Shaping a minibinder for a Prevotella phosphopantetheinyl transferase

The target is a 4'-phosphopantetheinyl transferase superfamily protein from an unclassified Prevotella, possibly a single domain of it. The site combines helices, strands and nearby loops, and a 63-residue minibinder meets it mainly through its first helix, second strand and flanking loops.

Target sequence: MTIDSIDIVPSARVGDRRRAEREAVCELLRRNGLGPLTHDEQGAPHLDGMFISVSHSREKAVIAFSSDSPLGVDTEPTSPRISRIIERVLTERERQMPLDPHVRWMAKEAVFKAAAIDDLTIAEITVSPDGMAEARGRNFIWRLAAPDIVVAFPVRSY

Starting binder: MNFLIIDISEPFDGNGDSMSKLRDIANDFLDVNGVDEDDDPKDVEIEFKRKKGILYLYIKLKK

Modelled complex:
Amino acid sequence: MTIDSIDIVPSARVGDRRRAEREAVCELLRRNGLGPLTHDEQGAPHLDGMFISVSHSREKAVIAFSSDSPLGVDTEPTSPRISRIIERVLTERERQMPLDPHVRWMAKEAVFKAAAIDDLTIAEITVSPDGMAEARGRNFIWRLAAPDIVVAFPVRSY
Amino acid sequence: MNFLIIDISEPFDGNGDSMSKLRDIANDFLDVNGVDEDDDPKDVEIEFKRKKGILYLYIKLKK
């Protein structure tokens, strides 16, 4: 499993931000020897013979890829704007558990991307501080790759 | 606006992160409705869902 990130220069214009995100993702693919992305039936990024997940924020783009396992990645810097969403997506109990709510949120998003489960909601994803998660009876591992980057992948079940 | 249901049915544009777009939309809704970090979190319900490959954002004012 490989995780790579690149900084994005902030821009006030939406069109400039979207272009900077595209250029950042293209550079990440290029420097890792990966071809251009296609998309699967559900619109998720796809590479032949490779599992890949992409995430970006206003500050950086991140890719995670593996030949062995599906995965999801999420990047989100802490800010008052994101805290408003986190406080309303997480339950009061989840916000008070020993895991930082920001980390819990990123882990839920990473698991949400790693799971190919129809009708899944983020609320259904249970995240444990020990680096485990669960959704619809399926188990996942989650890890901090950096303070603002989480990767998640399924526990294989044969 | 008492509630908003937004879908993003657009295919990924090669960047691969439709969740970033949904988060931007959610923040715009919160801005328009004067929702602050310090306000009671029960004032707005937020949910993210995938259905048939489409990402949905559900937001509802509770008050």

All structures here are computed, and so is every judgment of whether binding rises, falls or holds; nothing is measured. Each variant is made from the best design so far, called the parent, and compared with it.

1. Binder K21, in the helix, grazes target R18, while I46, in the second strand, packs on target R88 and V89. Does K21Q+I46M raise, lower or preserve predicted binding? It preserves it, and the parent stays. Q21 remains peripheral, and M46 packs on target I85 and V89. One hydrophobic side chain seems able to replace another here.

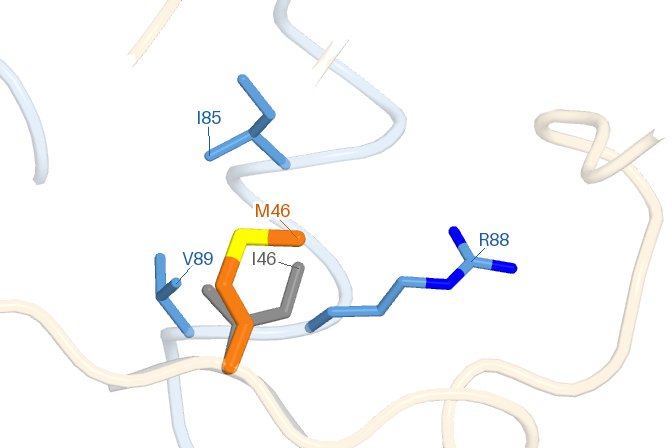
Binder I46M beside target I85, R88 and V89, with the old side chain gray, the new one orange and target residues blue. Here and below, any dashes link polar atoms that lie close in one sampled model; the description keeps to bonds found in a majority of the models.

2. Binder D28, in the helix, only brushes target R81, and E47, in the second strand, rests on target T121. What is the best estimate for D28S+E47M? Binding is preserved, by this estimate, so neither substitution is kept. S28 has no steady contact, and M47 still packs on T121, suggesting that this contact does not need a charge.

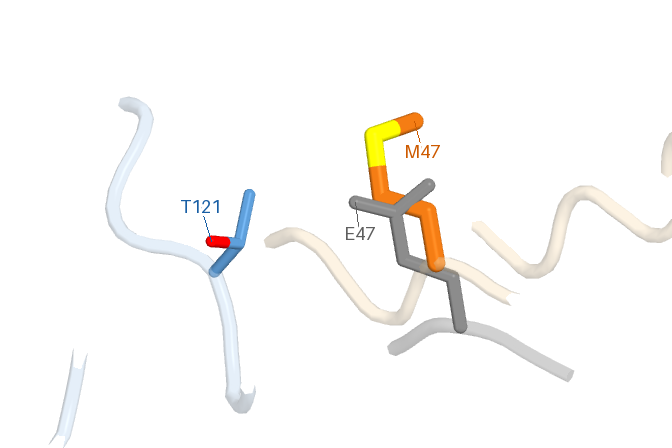
Binder E47M beside target T121.

3. Binder D13, in a loop, lies at the edge of target H39, while R23, in the helix, forms salt bridges with target D74, E76 and E109. Is D13L+R23N predicted to strengthen or weaken binding? It is predicted to weaken it, and the parent stays. The variant cannot be placed reliably on the target. Short, neutral asparagine cannot replace arginine's charge in an acidic cluster, which makes R23N the likelier cause, though it is not tested alone.

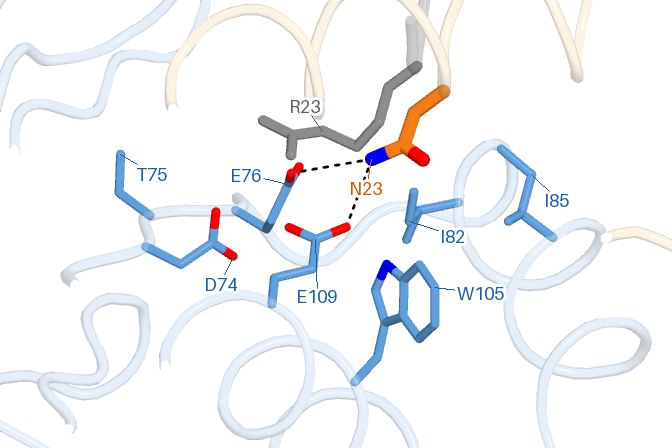
Binder R23N with target D74, E76, W105 and E109.

4. Binder V35, in a loop, hydrogen-bonds to target R84 through its backbone. Binder F48, in the second strand, packs on target I85, V89, W105 and I122 and pairs its backbone with I122. Is V35L+F48R a favorable change? No, it is predicted to be strongly unfavorable and is dropped. No trustworthy complex emerges. Pushing a charge into a hydrophobic patch is probably costly, although V35L may contribute.

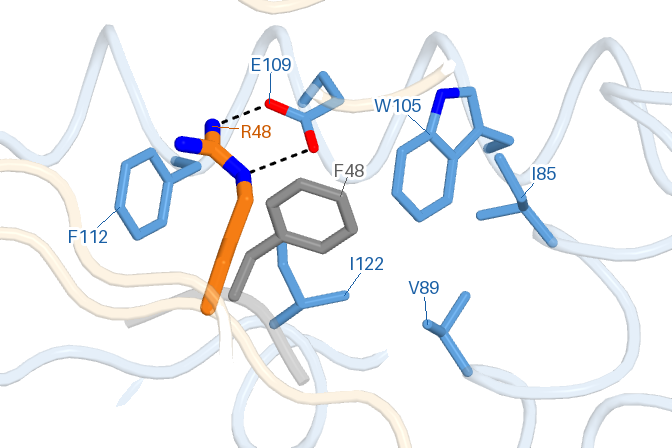
Binder F48R with target I85, V89, W105 and I122.

5. Binder N15, in a loop, makes only glancing contact with target R18, E21, R22, V54 and H56, and binder V35 has its backbone bond to target R84. What is the verdict on N15H+V35I? Predicted binding shows no real change, and the parent stands. H15 packs on R22 and bonds to H56 through its backbone, without a net benefit. I35 retains the R84 bond, as suits a contact made by the main chain.

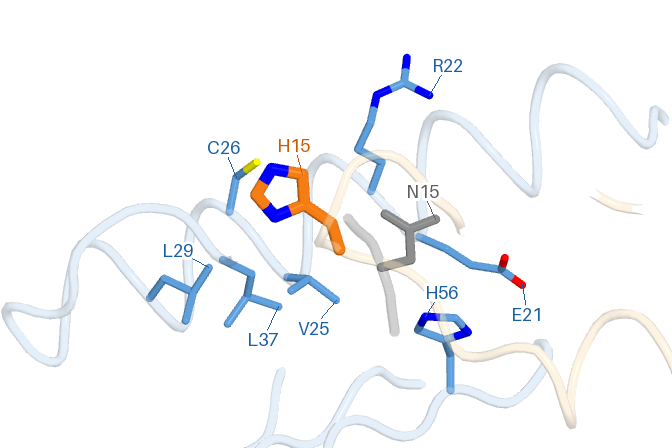
Binder N15H near target E21, R22 and H56.

6. In the binder helix, A26 packs on target I85, while N27 packs on target R81 and I85 and hydrogen-bonds to target R84. How does A26G+N27H compare with the parent? It probably underperforms by a wide margin and is discarded. Its position on the target is uncertain. Glycine removes a packing methyl group and tends to loosen helices, and histidine may not fit where asparagine bonds. Either could be responsible.

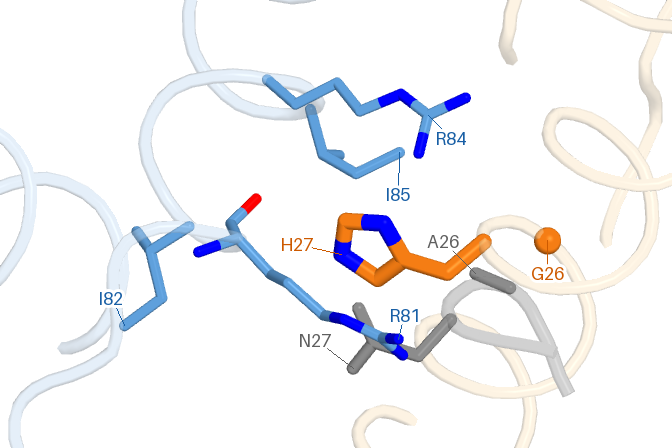
Binder A26G+N27H with target R81, R84 and I85.

7. Binder A26 sits against target I85, and K51, in the second strand, lightly touches target D118 and D119. Does A26D+K51S raise, lower or preserve predicted binding? It lowers it sharply, so the parent is retained. The model finds no dependable arrangement. Aspartate would press a charge against isoleucine, and serine removes a positive charge near acids. Both variants at position 26 are consistent with a preference for alanine, but neither isolates it.

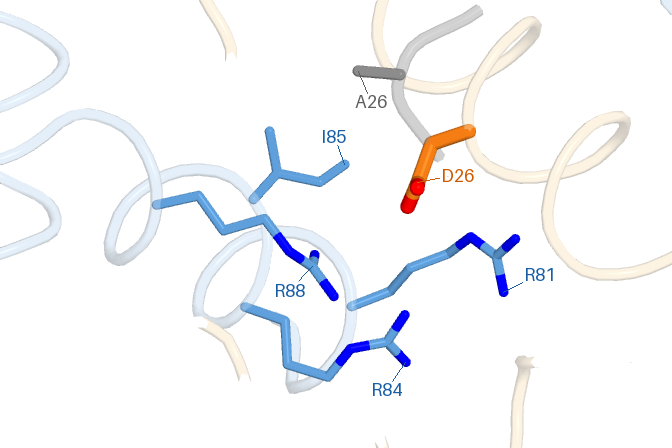
Binder A26D with target R81, R84, I85 and R88.

8. Binder K21 grazes target R18, and P41, in a loop, packs on target E87 and R95. Would K21Y+P41V be expected to strengthen, weaken or preserve binding? It is expected to preserve it, leaving the parent in place. Y21 finds no lasting partner, and V41 touches only E87. Neighboring binder residues add packing, V44 on target R88 and I46 on target I85, which may offset the lost R95 contact.

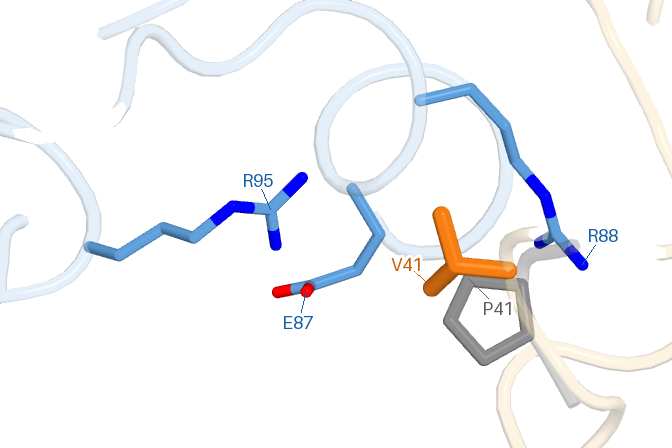
Binder P41V with target E87, R88 and R95, the old binder overlaid on the new pose.

9. Binder E37, in a loop, packs on target S83 and lies near the like charge of target E87. Binder L55, in the third strand, packs on target F112. Is E37L+L55Y predicted to strengthen or weaken binding? Neither; predicted binding stays about the same, and the parent is unchanged. L37 keeps the S83 contact without the repulsion, but Y55 hardly reaches F112. Binder K49 gains a salt bridge to target D119, while binder R50 loses its backbone pairing with target L120. These shifts may cancel.

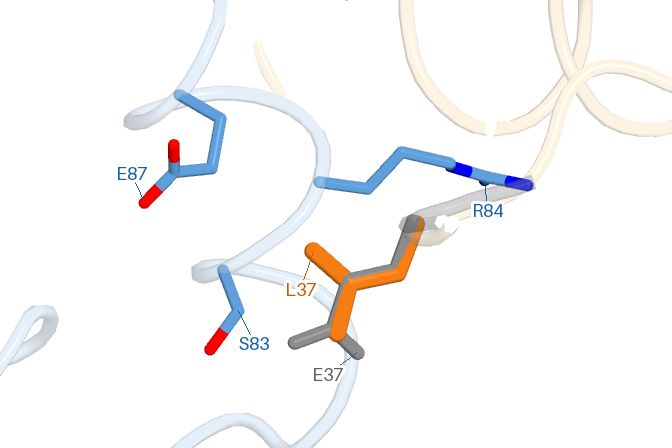
Binder E37L with target S83, R84 and E87, the old binder overlaid on the new pose.

10. Binder D13 skims target H39, and binder E37 rests on target S83 near E87. Is D13Y+E37T favorable for binding? It is predicted to be neutral and is not adopted. Y13 makes no consistent contact, and T37 only brushes target S83 and R84. Removing the acid at 37 again brings no gain, so its repulsion is probably minor. The tolerance at 13 also points toward R23N as the trouble in variant 3.

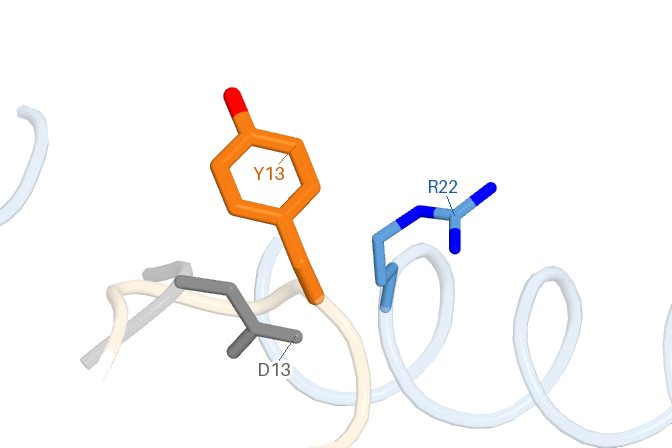
Binder D13Y near target R22.

11. Binder L30, in the helix, packs on target R84, and D36, in the following loop, hydrogen-bonds through its backbone to target R88. What is the verdict on L30K+D36N? It is unfavorable, with much weaker predicted binding, and the parent stays. No binding mode is well supported. Adding a positive charge and removing a negative one both plausibly work against this arginine-rich helix of the target.

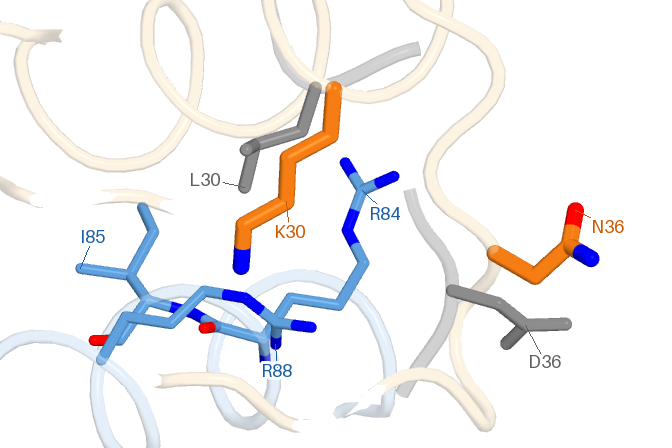
Binder L30K+D36N with target R84, I85 and R88, the variant overlaid on the parent's pose.

12. Binder N15 lies loosely near target V54, H56 and the helix bearing E21, while S20, in the binder helix, just reaches target H56. How does N15E+S20R compare with the parent? It probably outperforms it by a wide margin and becomes the new parent. E15 hydrogen-bonds to target H39 and H56, packs on V54 and H56, and pairs its backbone with H56. R20 bonds to the H56 backbone. Binder G14 and E47 also gain hydrogen bonds to target K113 and T121, respectively, while binder D17 stops packing on H56. Longer polar side chains seem to secure a loosely held edge, though the credit cannot be divided between them.

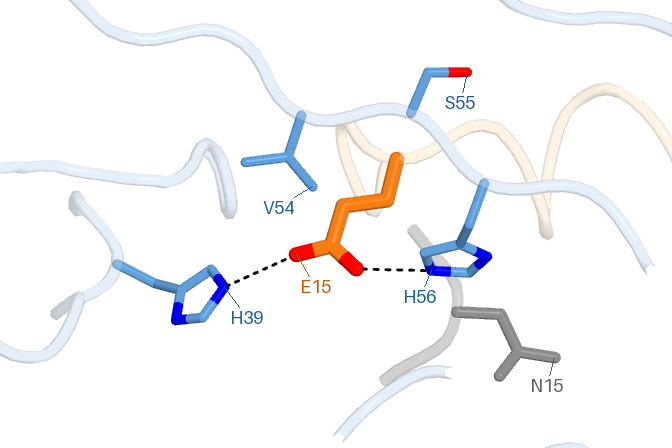
Binder N15E with target H39, V54, S55 and H56, the old binder overlaid on the new pose.

13. In this parent's helix, M19 packs on target W105, E109, F112 and I122, and L30 on target R84. Does M19V+L30I raise, lower or preserve predicted binding? It lowers it and is set aside. V19 touches only E109. I30 packs on target R84 and R88, but binder N27 loses its hydrogen bonds to R84. Valine is probably too short for the hydrophobic surface that methionine reaches, and both new residues branch near the backbone, which suits a helix less well.

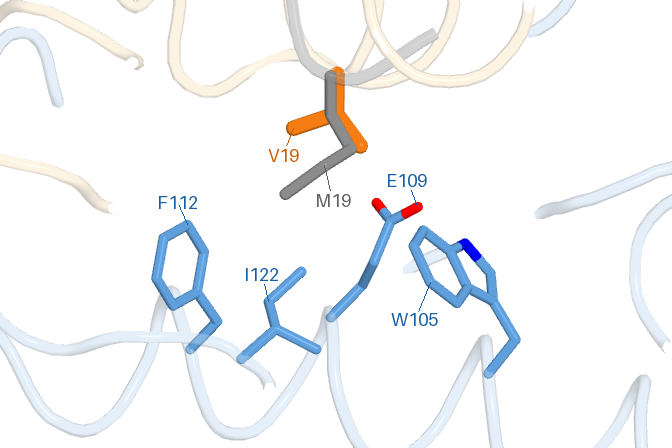
Binder M19V with target W105, E109, F112 and I122.

14. Binder F48 packs on target I85, W105 and I122 and pairs with the I122 backbone. Along the same strand, R50 packs on target F112 and A116, bonds to the F112 backbone and pairs with target D119 and L120. What is the best estimate for F48V+R50I? Binding weakens greatly, by this estimate, and the parent holds. The complex is too uncertain to read contacts from. Both new residues suit strands, so the likelier losses are phenylalanine's bulk and arginine's reach and hydrogen bonding.

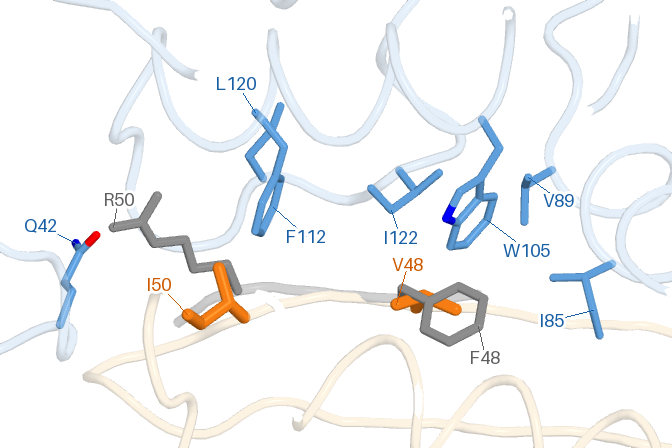
Binder F48V+R50I with target I85, W105, F112, L120 and I122.

15. Binder K49, in the second strand, packs on target D119 and T121, and K52, in the next loop, bonds to target D118 through its backbone. Is K49R+K52D predicted to strengthen or weaken binding? It is predicted to strengthen it and becomes the parent. R49 keeps the packing and adds a salt bridge to D119. D52 retains the backbone bond but puts a like charge near D118, and binder E15 loses its backbone pairing with target H56. The salt bridge is the more plausible source of the gain, though neither substitution is tested alone.

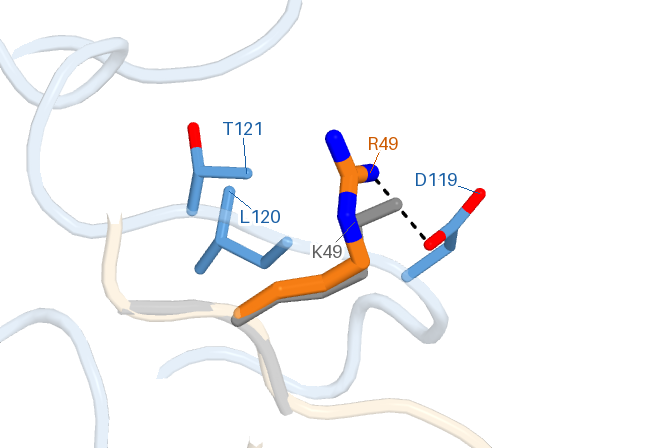
Binder K49R with target D119, L120 and T121.

16. Binder I46 packs on target R88 and V89, while binder R50 lies on target F112, bonds to its backbone and pairs with target D119 and L120. Is I46L+R50E a favorable change? No, it is predicted to be markedly unfavorable, and the parent remains. The variant has no convincing placement. Glutamate cannot donate arginine's side-chain hydrogen bond and brings negative charge near target D118 and D119. Since position 46 tolerates methionine, R50E is the stronger suspect.

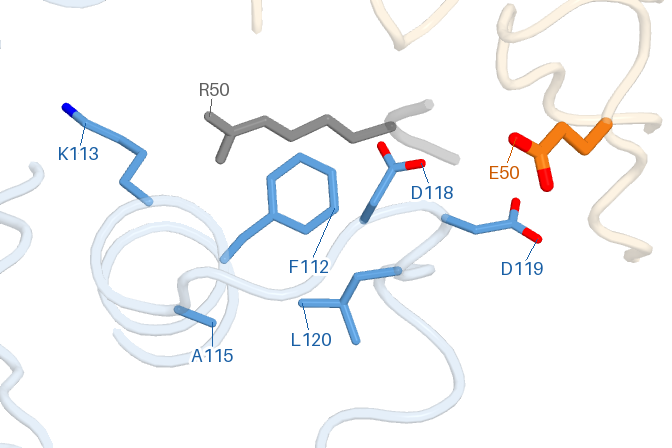
Binder R50E with target F112, D118, D119 and L120, the variant overlaid on the parent's pose.

The best design is variant 15, carrying N15E+S20R+K49R+K52D. It is predicted to bind far better than the starting binder, with a confidently modelled interface.

Final binder: MNFLIIDISEPFDGEGDSMRKLRDIANDFLDVNGVDEDDDPKDVEIEFRRKDGILYLYIKLKK

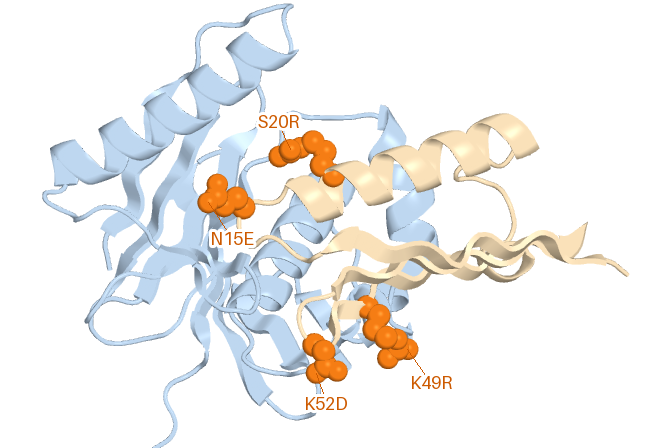
The final complex, with the target pale blue, the binder pale orange and the side chains that differ from the start as orange spheres.

The predictions favor a binder strand paired with the target's D119 to I122 stretch, with a large aromatic at binder position 48, arginine at 50 and hydrophobic packing at 46. In the binder helix, they favor a long hydrophobic side chain at 19 for target W105, F112 and I122, and arginine at 23 near target E76. Binder A26, N27, L30 and D31 complement the helix bearing target R81, R84 and I85. The gains come with glutamate at 15 and arginine at 20 around target H56, and with arginine at 49 beside target D119, accompanied by aspartate at 52.

Binder positions 13, 21, 28, 37, 41 and 47 accept some change with little predicted effect. The predictions argue against shrinking binder residues 19, 23, 48 or 50, putting charge against the target's hydrophobic patch, or facing its charged clusters with more of the same charge. Because the substitutions all come in pairs, these preferences at single positions remain inferences.